Minibinder variants against a bacterial bS18 acetyltransferase

The target was a bacterial [ribosomal protein bS18]-alanine N-acetyltransferase, which acetylates the amino terminus of that ribosomal protein. The site spanned helices, strands and loops, mixing charged residues with aromatic and aliphatic ones.

Target sequence: MDNRLEEITICPMSESDLDGVLAIEINSFPRPWTRTHFLAELEAPHSFPLVALDAENNVMGYICPMLVLDEGHILDVAVHSNYRGKGVGRMLVERVLYDCSEKGAEFVSLEVRLSNESAIGLYRQLGFVETGRRKAYYENGEDALLMEYIY

Starting minibinder, 73 residues: SLFEGVDPEEFRRMDDAEIVNALAERLADRVRRSGASRREISDQADEFFQALGPGRPYAHAAARRLMAAIAEE

Computed backbone of the complex, before any changes:
Amino acid sequence: MDNRLEEITICPMSESDLDGVLAIEINSFPRPWTRTHFLAELEAPHSFPLVALDAENNVMGYICPMLVLDEGHILDVAVHSNYRGKGVGRMLVERVLYDCSEKGAEFVSLEVRLSNESAIGLYRQLGFVETGRRKAYYENGEDALLMEYIY
Amino acid sequence: SLFEGVDPEEFRRMDDAEIVNALAERLADRVRRSGASRREISDQADEFFQALGPGRPYAHAAARRLMAAIAEE
Repeated sequence: MDNRLEEITICPMSESDLDGVLAIEINSFPRPWTRTHFLAELEAPHSFPLVALDAENNVMGYICPMLVLDEGHILDVAVHSNYRGKGVGRMLVERVLYDCSEKGAEFVSLEVRLSNESAIGLYRQLGFVETGRRKAYYENGEDALLMEYIY
Repeated sequence: SLFEGVDPEEFRRMDDAEIVNALAERLADRVRRSGASRREISDQADEFFQALGPGRPYAHAAARRLMAAIAEE
């Protein structure tokens, strides 16, 4: 056996993944996206959502990026609680950074809760820098930290 | 302004999809005519969603994407 890459496959999200995606989303966020939100992402012309699958095709995590002109943007990302700490979130973000670069992006941006120290730490390790804040962005009135990765 | 005459109170009871569709419908012609950059659209959407109130990050991001796509047409 077997290096760790053989146990995690990152591929385009499909409608058949949505039950697994929604289960993660509902457990990850206080105001989760709905099935309708994800169906819209599957059809959106500038979006290319991805899933991370285990060897049995269970959804370990997902990411919903978009690219408009030269700006990539990560709209949503989450990892199943049973798979946290195993590098899934990093792999998903790294794949989006790679795919956005291949598509001609000059940078990738995202919003993250100020309280989400784990995600902020990951983004910093990957090379994202803080660029600003969006006031009262989240349901509880929490600001978003704006972060960008510049190629 | 792209949002001139658009009152956030009209949107407070809508869900995310309703908000995004209503904004696209109300603003599409303004966006096409304005030549607004992606940054200009983002800044004005930020102001609108601040006035609308918290808890709408998907509607905020989706509206920005849709209006930016319209501007690129």

All structures and outcomes here were computed rather than measured, and real binding may differ. The starting design, which served as the first lead, met the target mainly through its fourth helix. Each variant was built on the current lead and compared with it, and every edit was to the binder.

1. Adding Gly55→Arg to the binder was predicted to weaken binding. This loop glycine had formed a backbone-to-backbone hydrogen bond with target Tyr138, whereas the variant could not be placed reliably. Glycine allows close approaches and unusual backbone angles, either of which may have mattered here. The starting design stayed the lead.

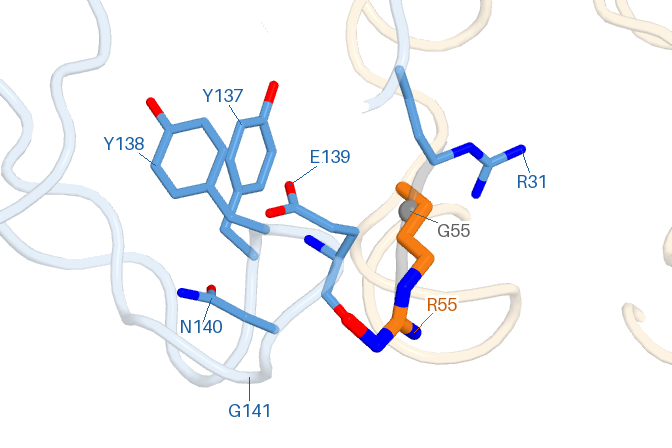
Gly55→Arg near target Arg31, Tyr137, Tyr138, Glu139, Asn140 and Gly141, with the old side chain gray, the new one orange and target residues blue. These views use one predicted model apiece and draw its polar contacts as dashes; the text follows the consensus of the predictions, so the two can differ.

2. In terms of predicted binding, Arg65→Leu was a large step backward from the current lead. From the fourth helix, the arginine had made a salt bridge with target Glu41 and rested against Met66. Leucine cannot pair with a charge, and the variant had no dependable binding mode, so this version of the interface may have relied on the bridge. The edit was dropped.

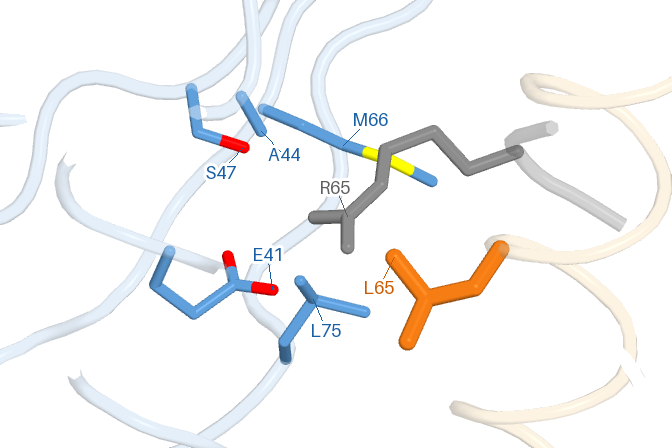
Arg65→Leu laid onto the earlier pose, with target Glu41, Ala44, Ser47, Met66 and Leu75.

3. As for Gly55→Trp, the binder ended up binding far worse in the prediction. The glycine's backbone bond to target Tyr138 again gave way to an uncertain placement. A bulky indole was probably hard to fit where the chains ran so close, and glycine was kept.

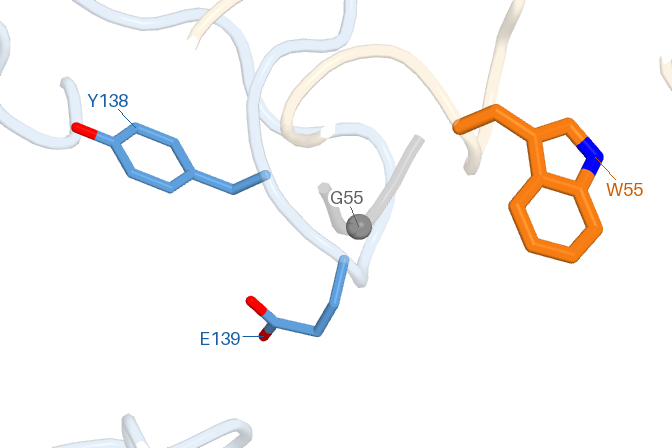
Gly55→Trp laid onto the earlier pose, with target Tyr138 and Glu139.

4. The Tyr58→Arg variant was expected to bind far more tightly than the current lead. The tyrosine, early in the fourth helix, had lain against target Trp33 and His37 and hydrogen-bonded to Glu41. Arginine instead formed salt bridges with target Glu25 and Asp76, bonded to the Arg31 backbone, and nestled against Phe29, Trp33, Leu75 and Asp76. Its long stem and positive tip appeared to suit a pocket that was both hydrophobic and acidic. Elsewhere, binder Asp16, Ala17 and Arg56 gained contact with target Trp33, His37 and Arg31, respectively. This variant became the current lead.

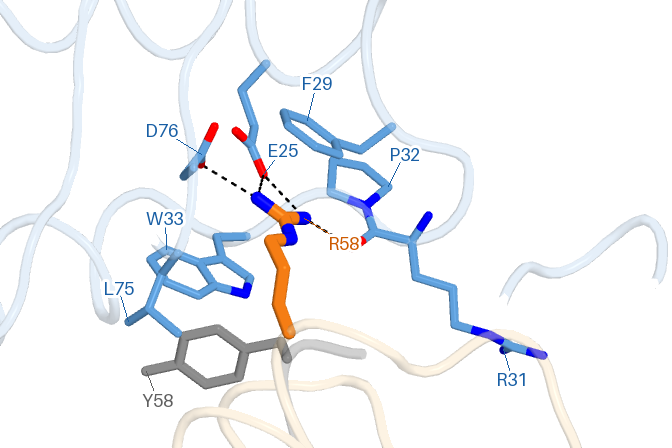
Tyr58→Arg among target Glu25, Phe29, Arg31, Pro32, Trp33, Leu75 and Asp76.

5. Honestly, the Pro54→Phe variant looked like a large step backward in modelled binding. The loop proline had only grazed target Ala136, Tyr137 and Tyr138, so lost contacts hardly explained why no convincing complex emerged. Proline restricts the backbone and may have held the loop in shape. It was retained.

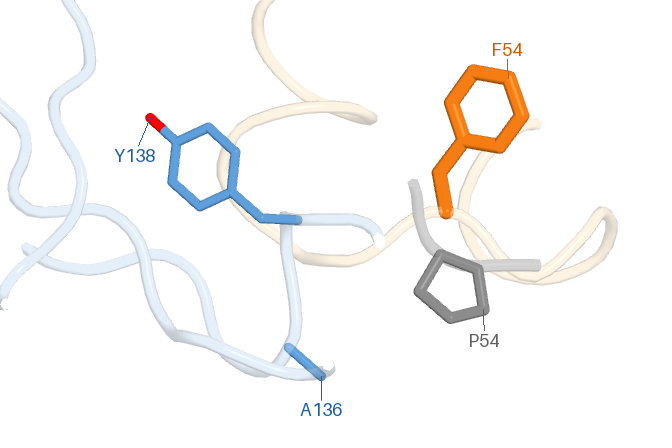
Pro54→Phe laid onto the earlier pose, with target Ala136 and Tyr138.

6. Should Glu72→Trp be made, the prediction ran, recognition of the target would deteriorate. Near the end of the fourth helix, both old and new side chains leaned on target Leu69. The larger ring found no new partner, though the contacts did not explain the loss. The lead was unchanged.

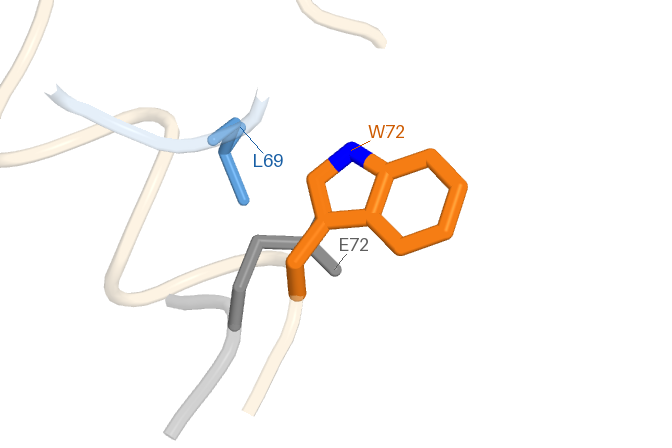
Glu72→Trp beside target Leu69.

7. Adding Arg65→Thr was expected to make binding weaker. In the current lead, this arginine lay across target Met66, Val68, Glu71 and His73, with a salt bridge to Glu71 and a hydrogen bond to His73. Threonine reached only Met66 and Val68. Binder Arg38 picked up a bridge to target Glu71, but that apparently did not make up for the reduced coverage of the strands. The edit was set aside.

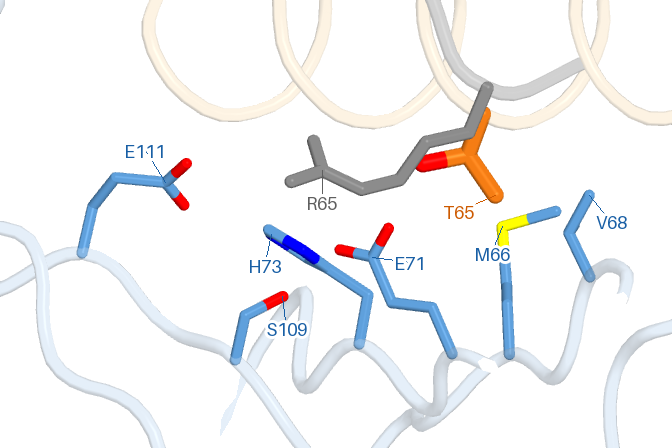
Arg65→Thr with target Met66, Val68, Glu71, His73, Ser109 and Glu111.

8. In terms of computed binding, Arg58→His fell far behind the current lead. Arginine had bridged to target Glu25 and Asp76, while histidine left the binder without a trustworthy placement. Being shorter and mostly uncharged at neutral pH, it probably could not engage those acids in the same way. Arginine stayed.

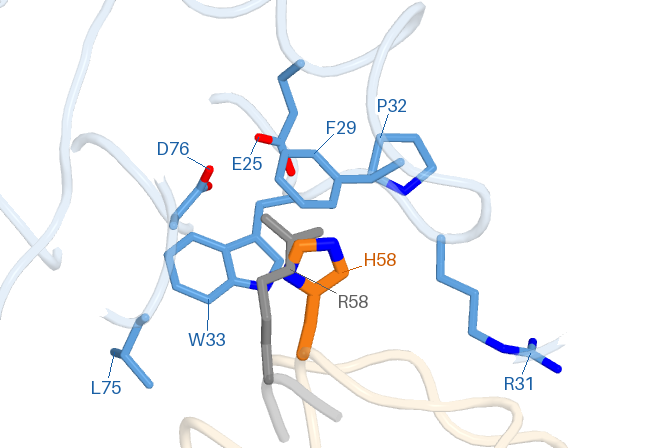
Arg58→His laid onto the earlier pose, with target Glu25, Phe29, Trp33, Leu75 and Asp76.

9. As for His60→Met, the binder ended up with poorer predicted binding. The fourth-helix histidine had sat against target Tyr137, and methionine kept that contact while also reaching target Arg134. The contacts left the decline unexplained, although a polar ring may suit the tyrosine better than a flexible thioether does. The edit was not kept.

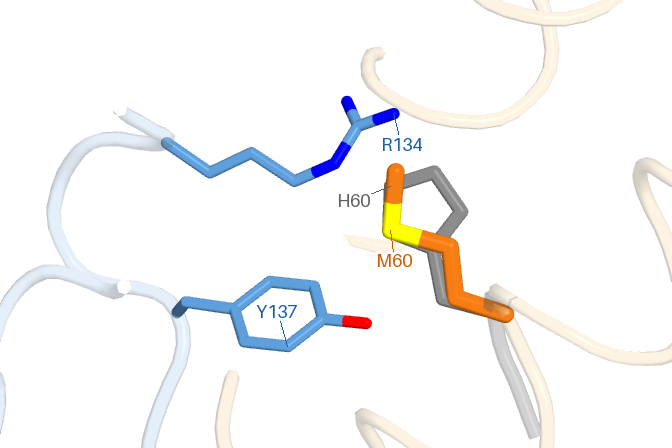
His60→Met beside target Arg134 and Tyr137.

10. The Arg38→Leu/Arg56→Trp variant was predicted to bind far less tightly than the current lead. In the third helix, binder Arg38 had touched target Leu69 and formed a salt bridge with Asp70. Binder Arg56, in the loop, had rested on the like-charged target Arg31. No reliable complex was obtained. Losing the bridge or crowding the loop could each have hurt, but the effects could not be separated. Both edits were dropped.

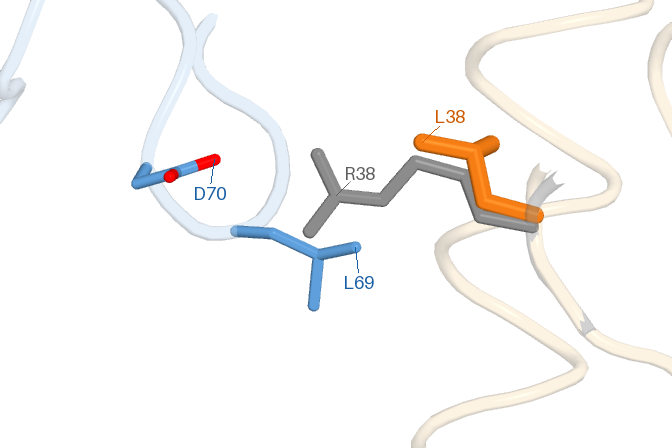
Arg38→Leu laid onto the earlier pose, with target Leu69 and Asp70.

11. The Ala17→Leu variant honestly looked like an improvement in predicted binding. From the second helix, alanine had reached only target His37, whereas leucine covered Thr36, His37 and Ala40 along a target helix. The larger nonpolar side chain probably buried surface that a methyl group had left open. It joined Arg58 in the current lead.

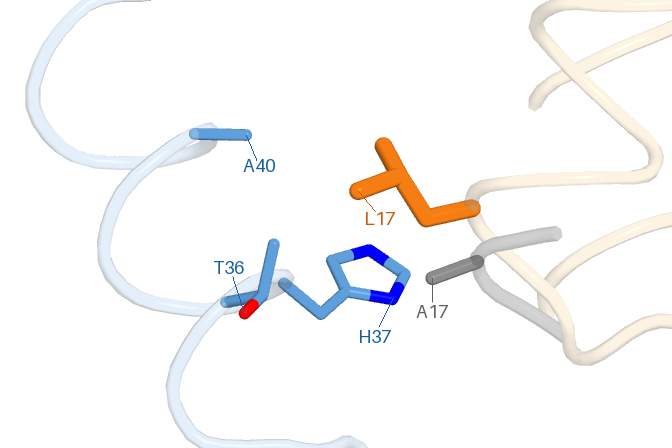
Ala17→Leu with target Thr36, His37 and Ala40.

12. With Met14→Glu made, recognition of the target was expected to deteriorate sharply. This loop methionine had no lasting contact with the target, yet the variant's placement became uncertain. The interface offered no explanation, though the new charge may have disturbed the binder's own packing. Methionine was kept.

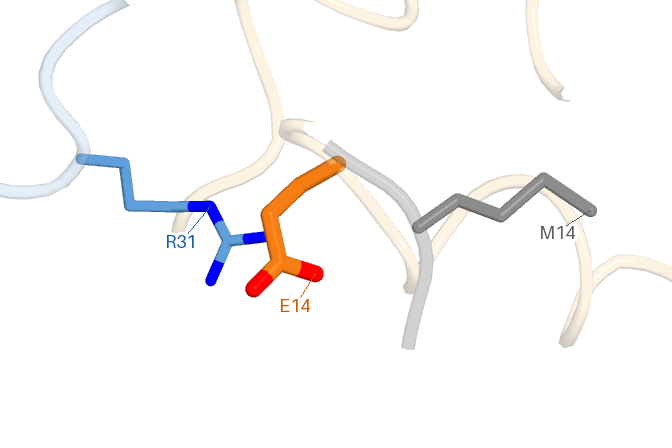
Met14→Glu laid onto the earlier pose, with target Arg31.

13. Adding Gly55→Val weakened the computed binding. In the current lead, glycine only brushed target Arg31, Tyr137, Tyr138 and Glu139, while valine made fuller contact with the tyrosines. Since arginine and tryptophan had also fared worse here, glycine's small size or backbone freedom seemed to matter more than added packing. The lead stood.

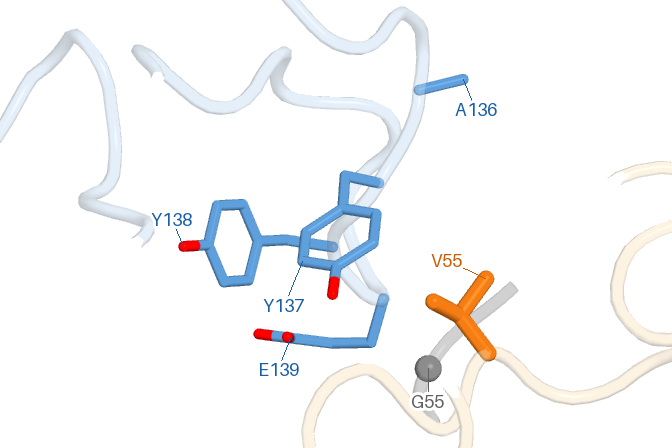
Gly55→Val with target Ala136, Tyr137, Tyr138 and Glu139.

14. In terms of predicted binding, Asp46→Ile/Arg64→Ala was a major setback. In the third helix, isoleucine replaced a salt bridge to target Arg134 with simple packing. In the fourth, alanine removed a positive charge near that same arginine but scarcely reached target Met66, Val68 and Leu75. The binder shifted: its Arg38 and Arg39 gained bridges to target Glu71 and Glu148, while its Asp16 and Leu17 lost hold of target Trp33 and Thr36, respectively. The missing Asp46 bridge was a plausible cause, but neither edit was tested alone. Neither was kept.

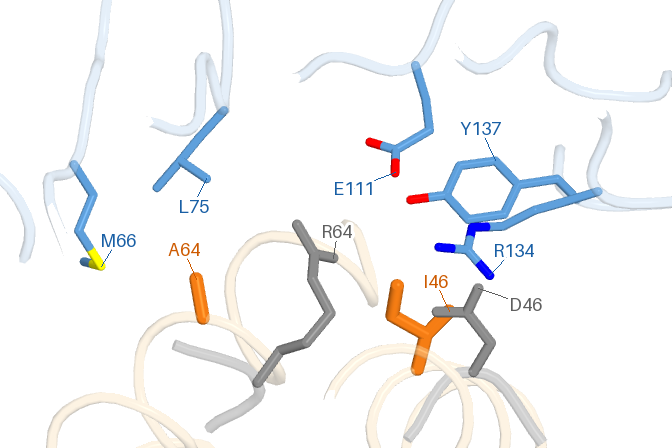
Asp46→Ile/Arg64→Ala, the old binder laid onto the new pose, with target Met66, Leu75, Glu111, Arg134 and Tyr137.

15. As for Glu72→Lys, the binder was predicted to bind about as well as before. Lysine lay against target Leu69 just as glutamate had, suggesting that the contact used the side chain's carbon stem and cared little about the sign of its charge. Glutamate stayed in the lead.

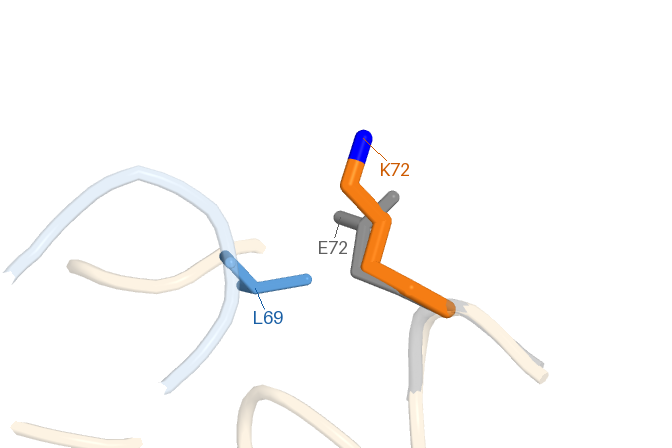
Glu72→Lys beside target Leu69.

16. The Asp15→Gly/Arg64→Val variant was expected to bind less tightly than the current lead. The loop aspartate had skimmed target Thr34 and the arginine had sat near target Arg134, but neither replacement held a steady contact. Removing a likely repulsion was not enough, and the contacts did not account for the decline. A looser loop or valine's poor fit to helices may have contributed. Both edits were discarded.

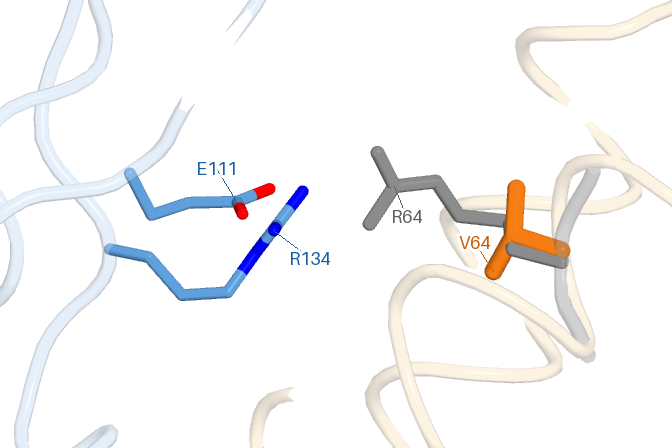
Arg64→Val with target Glu111 and Arg134.

17. Honestly, Gln50→Asp/Arg65→Asn looked like a step backward in computed binding. Binder position 50, in the third helix, had no stable target contact before or after. Asparagine kept contact with target Met66 and a hydrogen bond to His73, but lost the Glu71 bridge and the bond to Ser109. Binder Ala61, Ala62 and Leu66 also lost packing, although its Ala69 gained target Val68. The shorter reach at position 65 recalled threonine, but an effect of Asp50 could not be excluded. The lead was unchanged.

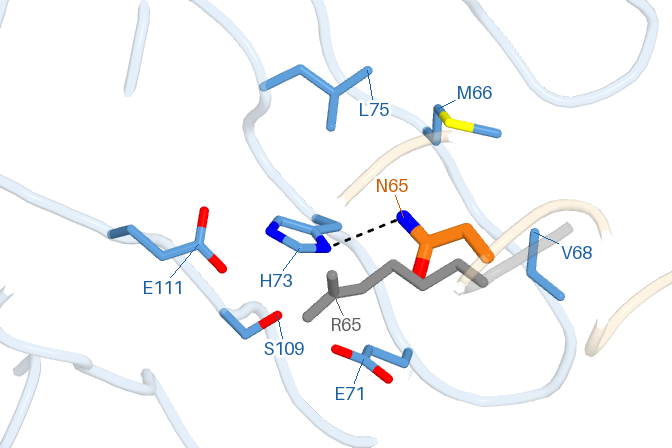
Arg65→Asn with target Met66, Val68, Glu71, His73, Leu75, Ser109 and Glu111.

18. Should Arg65→Leu/Ala68→Ile be made, the prediction indicated, recognition of the target would improve. Leucine gave up arginine's polar bonds but covered target Met66, Val68, Glu71 and His73. A helical turn along, where alanine had grazed target Leu69, isoleucine settled on Val68. Binder His60 gained a hydrogen bond to target Tyr137, and binder Arg64 left target Arg134 to pair with Glu71. Binder Ala69 took up target His46, while binder Leu66 lost target His46 and Met66. The edits plausibly formed a joint hydrophobic patch over the strands. Leu65 alone had fared far worse in the starting design, so the difference could reflect Ile68, the earlier arrival of Arg58 and Leu17, or both. The pair was carried forward.

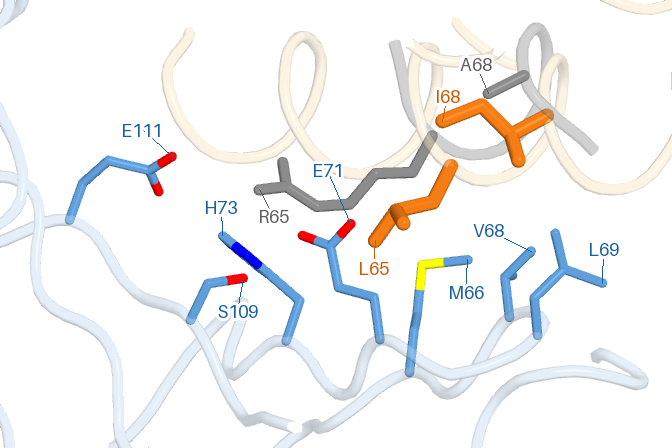
Arg65→Leu/Ala68→Ile with target Met66, Val68, Leu69, Glu71, His73, Ser109 and Glu111.

The best design overall carried Ala17→Leu/Tyr58→Arg/Arg65→Leu/Ala68→Ile. It was predicted to bind far better than the start, and its interface was modelled with confidence.

Final sequence: SLFEGVDPEEFRRMDDLEIVNALAERLADRVRRSGASRREISDQADEFFQALGPGRPRAHAAARLLMIAIAEE

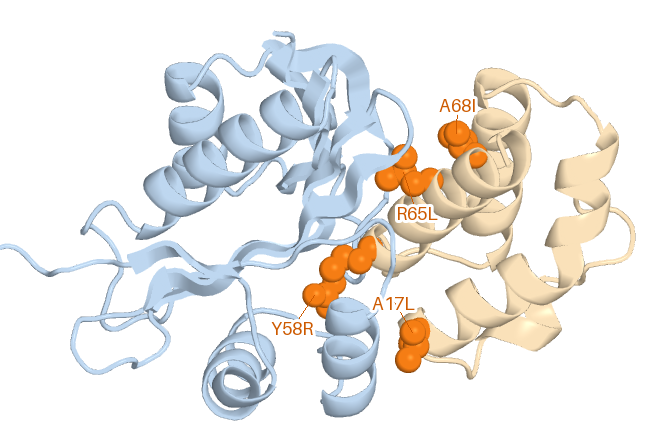
The final complex, with the target pale blue, the binder pale orange and side chains that differ from the start as orange spheres.

Above all, the predictions favored arginine at binder position 58, long enough to lie along target Phe29, Trp33 and Leu75 while pairing with Glu25 and Asp76. They also favored aliphatic packing: leucine at binder position 17 against the target helix bearing His37, and, in that setting, Leu65 together with Ile68 over the strand surface around target Val68. The best design kept polar partners around these, with binder Arg38, Asp46 and Arg64 bridging to target Asp70, Arg134 and Glu71, respectively, although none was tested singly. Histidine was preferred to methionine at binder position 60, beside target Tyr137.

The predictions argued against giving binder Gly55 a side chain, putting histidine or tyrosine at position 58, or using a short polar residue at 65. Position 72 accepted either charge but fared worse with tryptophan. They also favored keeping binder Met14 and Pro54, whose tested replacements were costly even though these residues made little or no contact with the target.